# Shaping a nanobody against the sulfur carrier protein ThiS

The target is ThiS, a small sulfur carrier protein, here from a Gemmatimonadaceae bacterium.

Target sequence: MMERAVSPDGVIPVVNGEERTVAAGSTIGDLLRELSVSADAVVVEHNREIVRDRTRLDSMVLATGDSVEIVHFVGGG

Starting nanobody: QVQLVESGGGLVQVGGSLRLSCVVSGSVDDLLLLGWYRQAPGKRREMVADIFDTGTTNYAGSVKGRFTISRDNAKKTSYLQMNNVKPEDTGVYYCRLYSEGEYWGQGTQVTVSS

The two are predicted to dock like this:
């Protein structure tokens, strides 16, 4: 049996390579709001697939082990 | 095959202007994020500006107010308008595309002379 740090009240997606605990039922849209990131200013990959329709971000519920990449160009790259 | 071809580089006097273009060709559905990077001799490649499919733009602090990025989706082209150029703007300018993958152009030289 694999040991996971799973909170009874939350789920643990991996966001930009780092585990992050969010409330159960949280969507990708909720995650972006928690990070103070505008959906218009990023590209999101969920489990290695680009979310092309940004209106879907508010309906995509996160699960423990989900991979979320929030893509924006950063200085010094 | 996706290709990015830069043009418009060259010699420009301090305080002058130059417009770079990057044309995207090949099988790519959406141009989600287009950007410009530059690399001066002996320095790391750095972000200059980017523009999302939504029209949202970002700029490096060193070029803010002097450079303007824009895009023409019908022509699959991004532009970098460089105004009031300075010697530190000298370098090779690379077009970058993020879509279904990450793509780079081969670069165009910009040389700012006094």

The site on ThiS comprises strand residues Val43, Glu45 and Val71, helix residue Arg54, and loop residues Asp40 to Val42, Ile50, Arg52 and His72 to Gly75.

None of these binders has been made or tested, so all structures and binding effects are predictions. Numbering is sequential along each chain and follows no antibody scheme. Every substitution is in the nanobody, and each variant is built on and compared with the best design so far. Initially that is the starting design, which cannot be placed reliably on ThiS.

## Variant 1

What happens with p.Leu32Val in CDR1 and p.Asp50Ser in CDR2?

The pair is predicted to weaken binding and is dropped. One substitution shortens a hydrophobic side chain and the other removes a negative charge. Neither design has a dependable placement, so contacts cannot explain the loss.

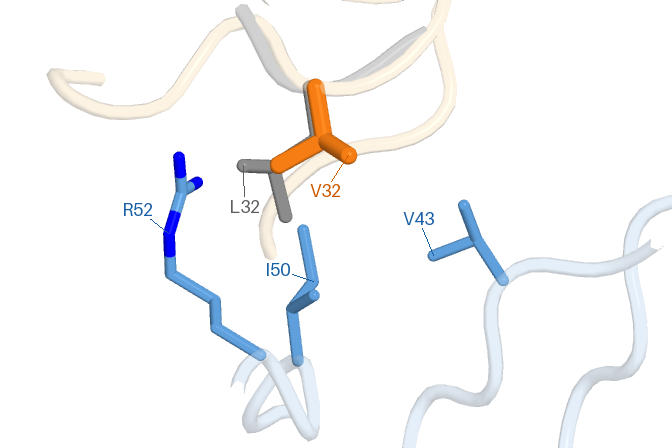
The p.Leu32Val site, with the old binder laid onto the new pose, shows the old side chain in gray, the new in orange and target Val43, Ile50 and Arg52 in blue. The close-ups each come from a single predicted structure, whose polar contacts are dashed; the description keeps to bonds found in a majority of the models.

## Variant 2

How does the design fare with p.Tyr98Val and p.Glu100Lys, both in CDR3?

It is predicted to bind more weakly, so the starting design stays. An aromatic ring disappears and a charge reverses, but the interface remains uncertain and neither change can be singled out.

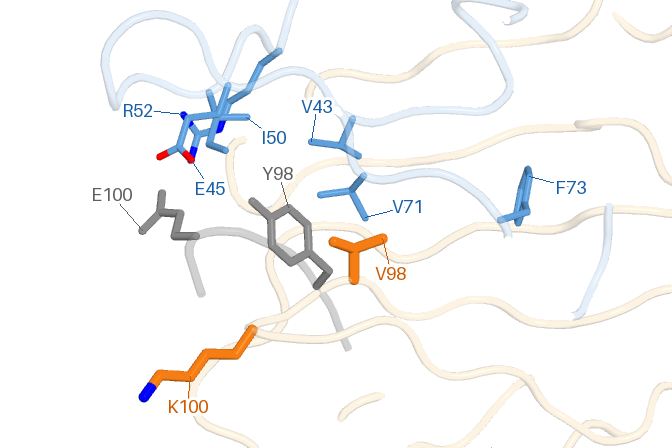
Substitutions p.Tyr98Val and p.Glu100Lys appear with target Val43, Glu45, Arg52 and Phe73.

## Variant 3

What does p.Phe52Tyr do in CDR2?

It is predicted to diminish binding and is not kept. Tyrosine adds a hydroxyl to the ring, but there is no trustworthy complex to show what that group meets.

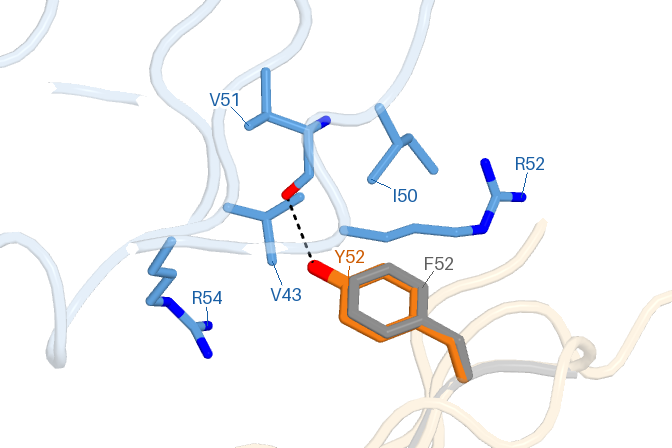
The old binder is laid onto the new pose at p.Phe52Tyr, with target Val43, Ile50, Arg52 and Arg54.

## Variant 4

What follows from p.Phe52Val in CDR2 with p.Tyr98Val in CDR3?

These substitutions are predicted to be tolerated, with binding about unchanged, and neither is adopted. Both trade an aromatic ring for a small branched side chain. With the binding geometry still unresolved, this says little about either ring's role.

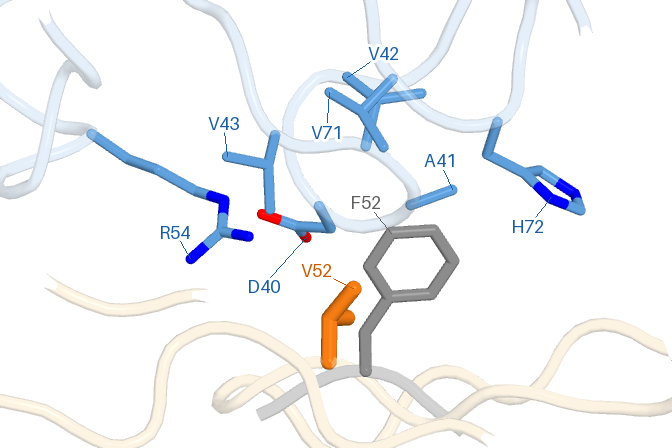
Target Ala41, Val42, Val43 and Val71 are drawn with p.Phe52Val.

## Variant 5

Does p.Glu100Gln in CDR3 make a difference?

It is predicted to be roughly neutral, and the starting design stands. Glutamine keeps the length of glutamate without its charge, and neither version has reliable contacts to compare.

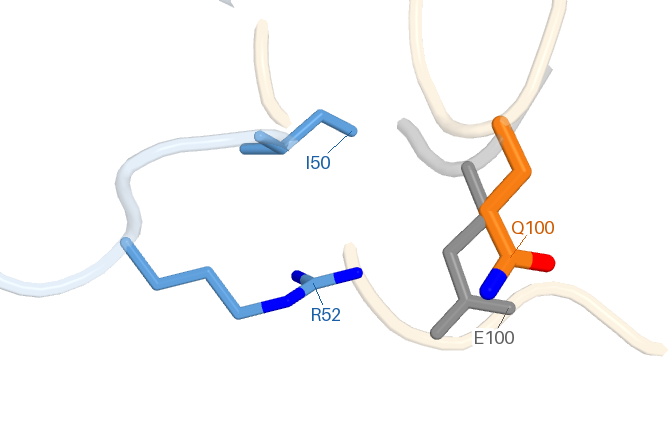
This view shows p.Glu100Gln with target Ile50 and Arg52.

## Variant 6

What comes of pairing p.Leu34Val in CDR1 with p.Phe52Tyr in CDR2?

Together they are predicted to strengthen binding, and both carry forward. The nanobody now takes a defined position. Its Tyr52 lies against target Ala41, Val42 and Val43 and hydrogen-bonds to the Ala41 backbone, while its Val34 just grazes target Phe73.

Since p.Phe52Tyr alone is unfavorable, its value appears to depend on context. Perhaps the smaller residue at position 34 lets the loops settle where the tyrosine can reach its partners.

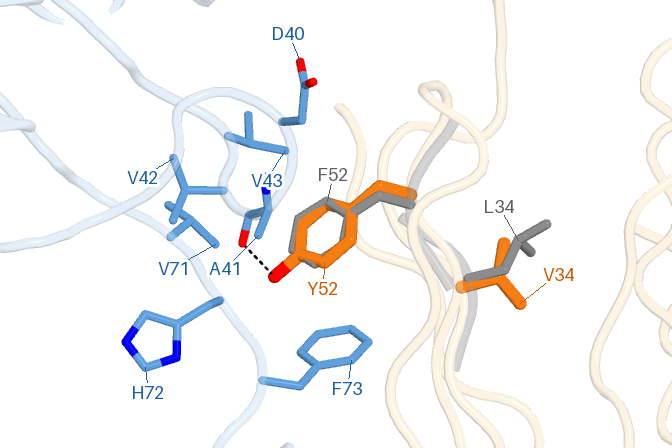
Substitutions p.Phe52Tyr and p.Leu34Val are shown with target Ala41, Val42, Val43 and Phe73.

## Variant 7

How do p.Tyr52Phe in CDR2 and p.Tyr98Phe in CDR3 affect binding?

They are predicted to weaken it, so both tyrosines stay. Beforehand, binder Tyr52 hydrogen-bonds to the target Ala41 backbone, and binder Tyr98 hydrogen-bonds to target Glu45 while resting on Val43, Val71 and Phe73. Afterward, the placement is uncertain. Phenylalanine lacks only the hydroxyl, which suggests that at least one of these hydroxyls matters.

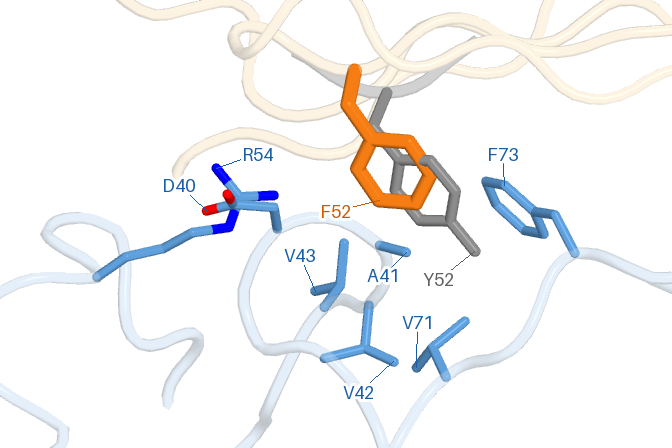
The p.Tyr52Phe site appears with target Asp40, Ala41, Val42 and Val43.

## Variant 8

What is the effect of p.Asp30Pro in CDR1 with p.Ser99Gly in CDR3?

The combination is predicted to be damaging and is set aside. Binder Asp30 forms a salt bridge with target Arg52 and binder Ser99 brushes target Ile50, whereas the variant has no clear docking position. Charge loss or altered loop flexibility could be responsible, since proline restricts a backbone and glycine loosens it.

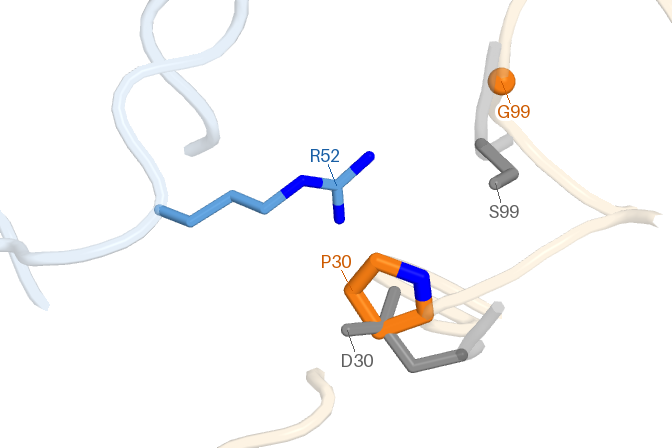
The variant with p.Asp30Pro and p.Ser99Gly is laid onto the earlier pose, with target Arg52.

## Variant 9

Where do p.Asp29Tyr in CDR1 and p.Glu102Asp in CDR3 lead?

They are predicted to boost binding greatly, giving a new best design so far. Binder Asp29 has no persistent target contact, but Tyr29 packs against target Arg52, whose long side chain and flat charged group suit an aromatic partner. Binder position 102 makes no lasting contact in either form. Tyrosine is therefore the likelier contributor, though its effect is not isolated.

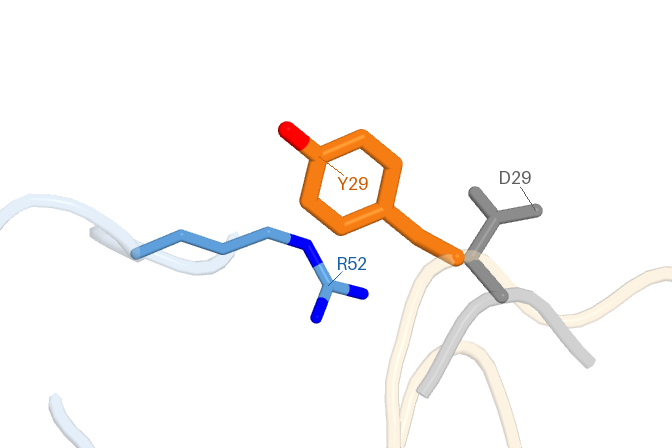
Target Arg52 is drawn with p.Asp29Tyr.

## Variant 10

How does CDR1 respond to p.Tyr29Arg and p.Gly35His?

This variant is predicted to bind far more weakly and is discarded. Arginine replaces the ring lying on target Arg52, possibly setting like charges against each other. Histidine adds bulk where binder Gly35 skims target Phe73. Either could explain why the nanobody loses its defined placement.

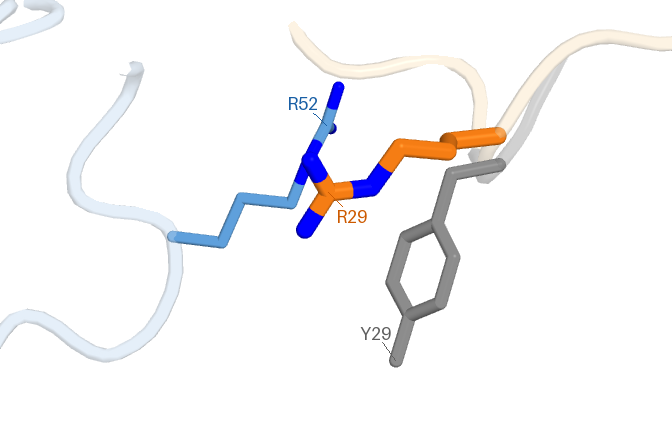
The p.Tyr29Arg site is overlaid on the earlier pose, with target Arg52.

## Variant 11

What about p.Gly35Arg alone in CDR1?

It is predicted to diminish binding sharply, so glycine remains. Light contact between binder Gly35 and target Phe73 gives way to an unresolved complex. Both histidine and arginine appear here in poor variants, suggesting little room for a large side chain.

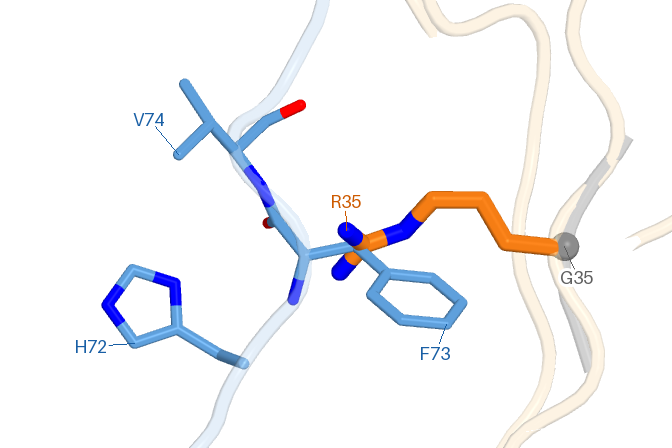
Laid onto the earlier pose, p.Gly35Arg appears with target His72, Phe73 and Val74.

## Variant 12

What results from p.Arg96Leu in CDR3?

The substitution is predicted to be severely damaging and is rejected. Binder Arg96 lies against target Phe73, while the leucine variant cannot be positioned with confidence. Hydrophobicity alone seems insufficient here, and arginine's reach or its charged group's attraction to an aromatic ring may matter.

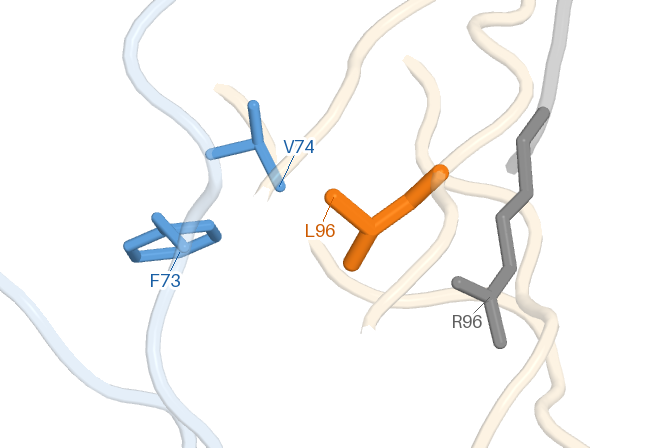
Target Phe73 and Val74 accompany p.Arg96Leu.

## Variant 13

How do the CDR1 neighbors p.Leu33Ile and p.Val34Trp fare?

They are predicted to weaken binding, and neither is retained. Binder Ile33 keeps leucine's contact with target Phe73 and adds Val43, while binder Trp34, despite its size, meets Phe73 as lightly as valine does.

Elsewhere, binder Tyr52 gains target His72 but loses Val43, and binder Tyr29 no longer packs against target Arg52. The substitutions may shift the loops at the expense of more useful contacts.

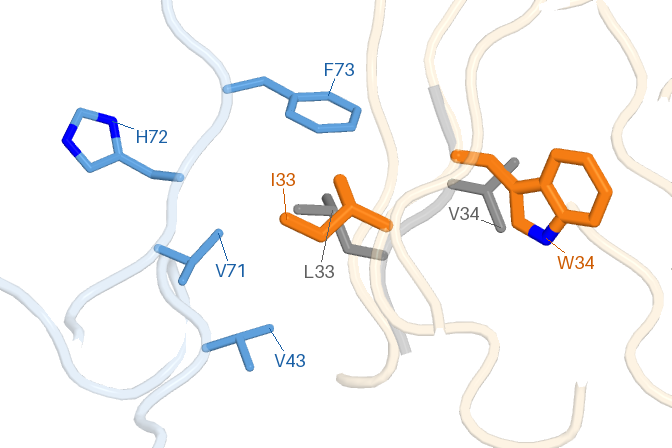
Substitutions p.Leu33Ile and p.Val34Trp appear with target Val43, Val71, His72 and Phe73.

## Variant 14

What does p.Leu33Gly do in CDR1?

It is predicted to weaken binding drastically, so leucine stays. Glycine removes the side chain that rests on target Phe73, and no reliable arrangement remains. Lost hydrophobic packing, a looser loop or both are plausible causes.

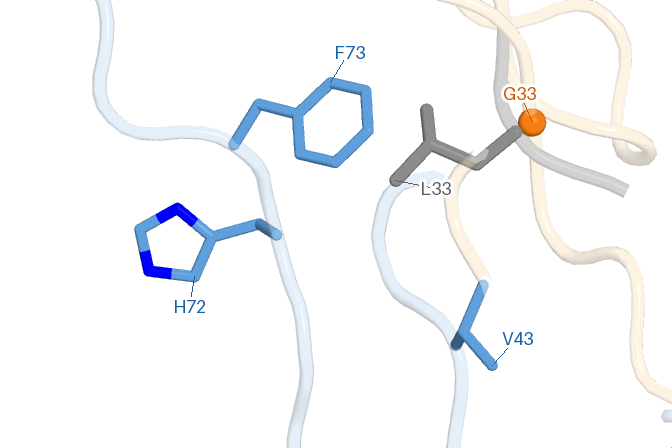
The p.Leu33Gly variant is superposed on the earlier pose, with target Val43, His72 and Phe73.

## Variant 15

What happens when CDR1 receives p.Asp30Ile and p.Val34Ile?

The design is predicted to bind much more weakly and is not pursued. In the best design so far, Asp30 only brushes target Arg52, as Val34 does target Phe73, and the variant's placement is uncertain. Such faint contacts hardly explain so large a loss, although removing an acid near arginine or crowding position 34 might contribute.

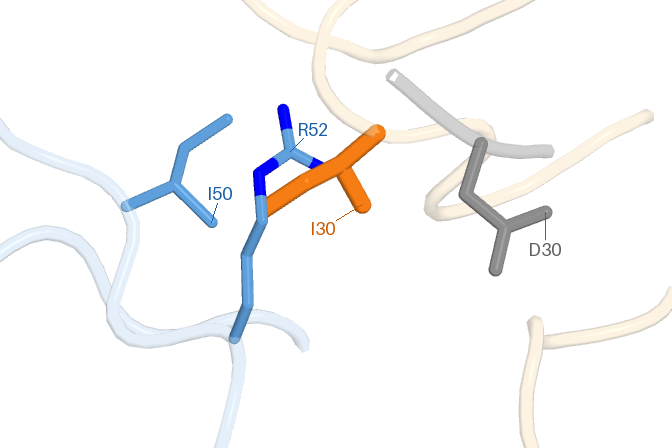
Target Ile50 and Arg52 are shown with p.Asp30Ile, overlaid on the earlier pose.

## Variant 16

How does p.Ser99Asp in CDR3 affect the design?

It is predicted to be advantageous and is carried forward. Binder Ser99 makes only glancing contact with target Ile50 and Arg52, whereas Asp99 forms a salt bridge with Arg52. Binder Tyr98 also gains packing against target Glu45. The benefit probably comes from pairing opposite charges, which may also steady CDR3.

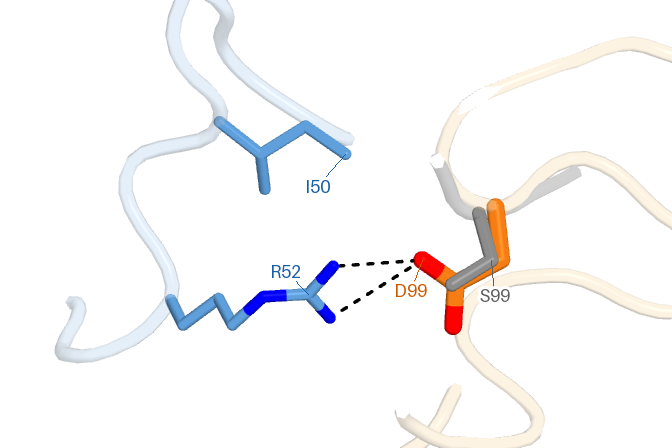
The p.Ser99Asp site is shown with target Ile50 and Arg52.

## Variant 17

What follows from p.Leu33Ile in CDR1 with p.Arg96Gln in CDR3?

The pair is predicted to diminish binding greatly and is dropped. Both original side chains press against target Phe73, and the variant has no dependable placement. Position 96 is the stronger suspect, because p.Arg96Leu alone unsettles the complex while Ile33 still meets the target in variant 13. Neither substitution is isolated here, however.

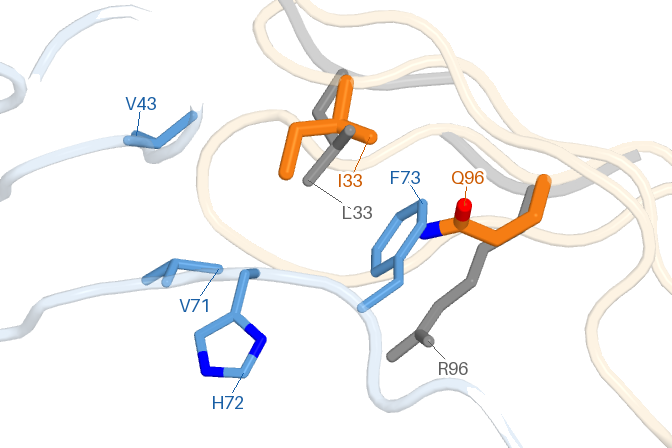
Substitutions p.Leu33Ile and p.Arg96Gln are laid onto the earlier pose, with target Val43, Val71, His72 and Phe73.

## What ThiS asks of a binder

The overall best is variant 16, carrying p.Asp29Tyr, p.Leu34Val, p.Phe52Tyr, p.Ser99Asp and p.Glu102Asp. It is predicted to bind far more tightly than the starting design, with moderate confidence in its modelled interface.

Final sequence: QVQLVESGGGLVQVGGSLRLSCVVSGSVYDLLLVGWYRQAPGKRREMVADIYDTGTTNYAGSVKGRFTISRDNAKKTSYLQMNNVKPEDTGVYYCRLYDEGDYWGQGTQVTVSS

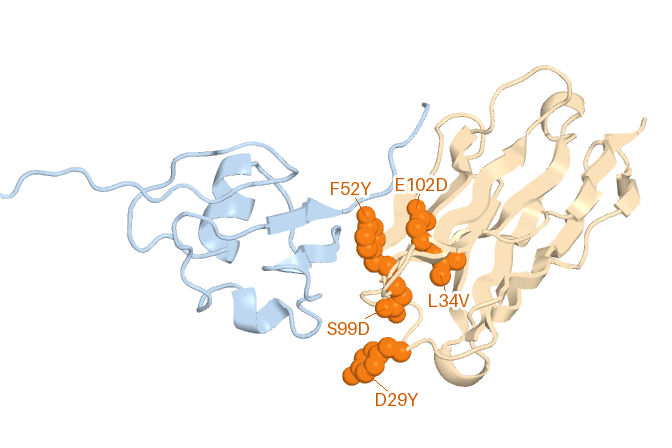
The whole final complex shows the target in pale blue, the binder in pale orange and side chains that differ from the start as orange spheres.

The predictions favor covering the target's hydrophobic patch. Binder Leu33, Asp50 and Arg96 pack against target Phe73, binder Leu32 covers target Val43 and Ile50, and framework Met47 reaches target Gly75. Tyrosines at binder positions 52 and 98 combine ring packing with hydrogen bonds to the target's Ala41 backbone and Glu45, respectively.

They also favor aromatic and acidic partners for the target's arginines. Target Arg52 packs with binder Tyr29 and forms salt bridges with binder Asp99 and Glu100, while target Arg54 pairs with binder Asp53. Binder Thr54 and Thr56 hydrogen-bond to the target Asp40 backbone, though no variant probes positions 53, 54 or 56.

The clearest predicted liabilities in the binder are removing the Leu33 side chain, replacing Arg96 and putting a large residue at Gly35. Paired substitutions also argue, less directly, against enlarging Val34, placing a positive charge at position 29 or stripping the hydroxyls from Tyr52 and Tyr98.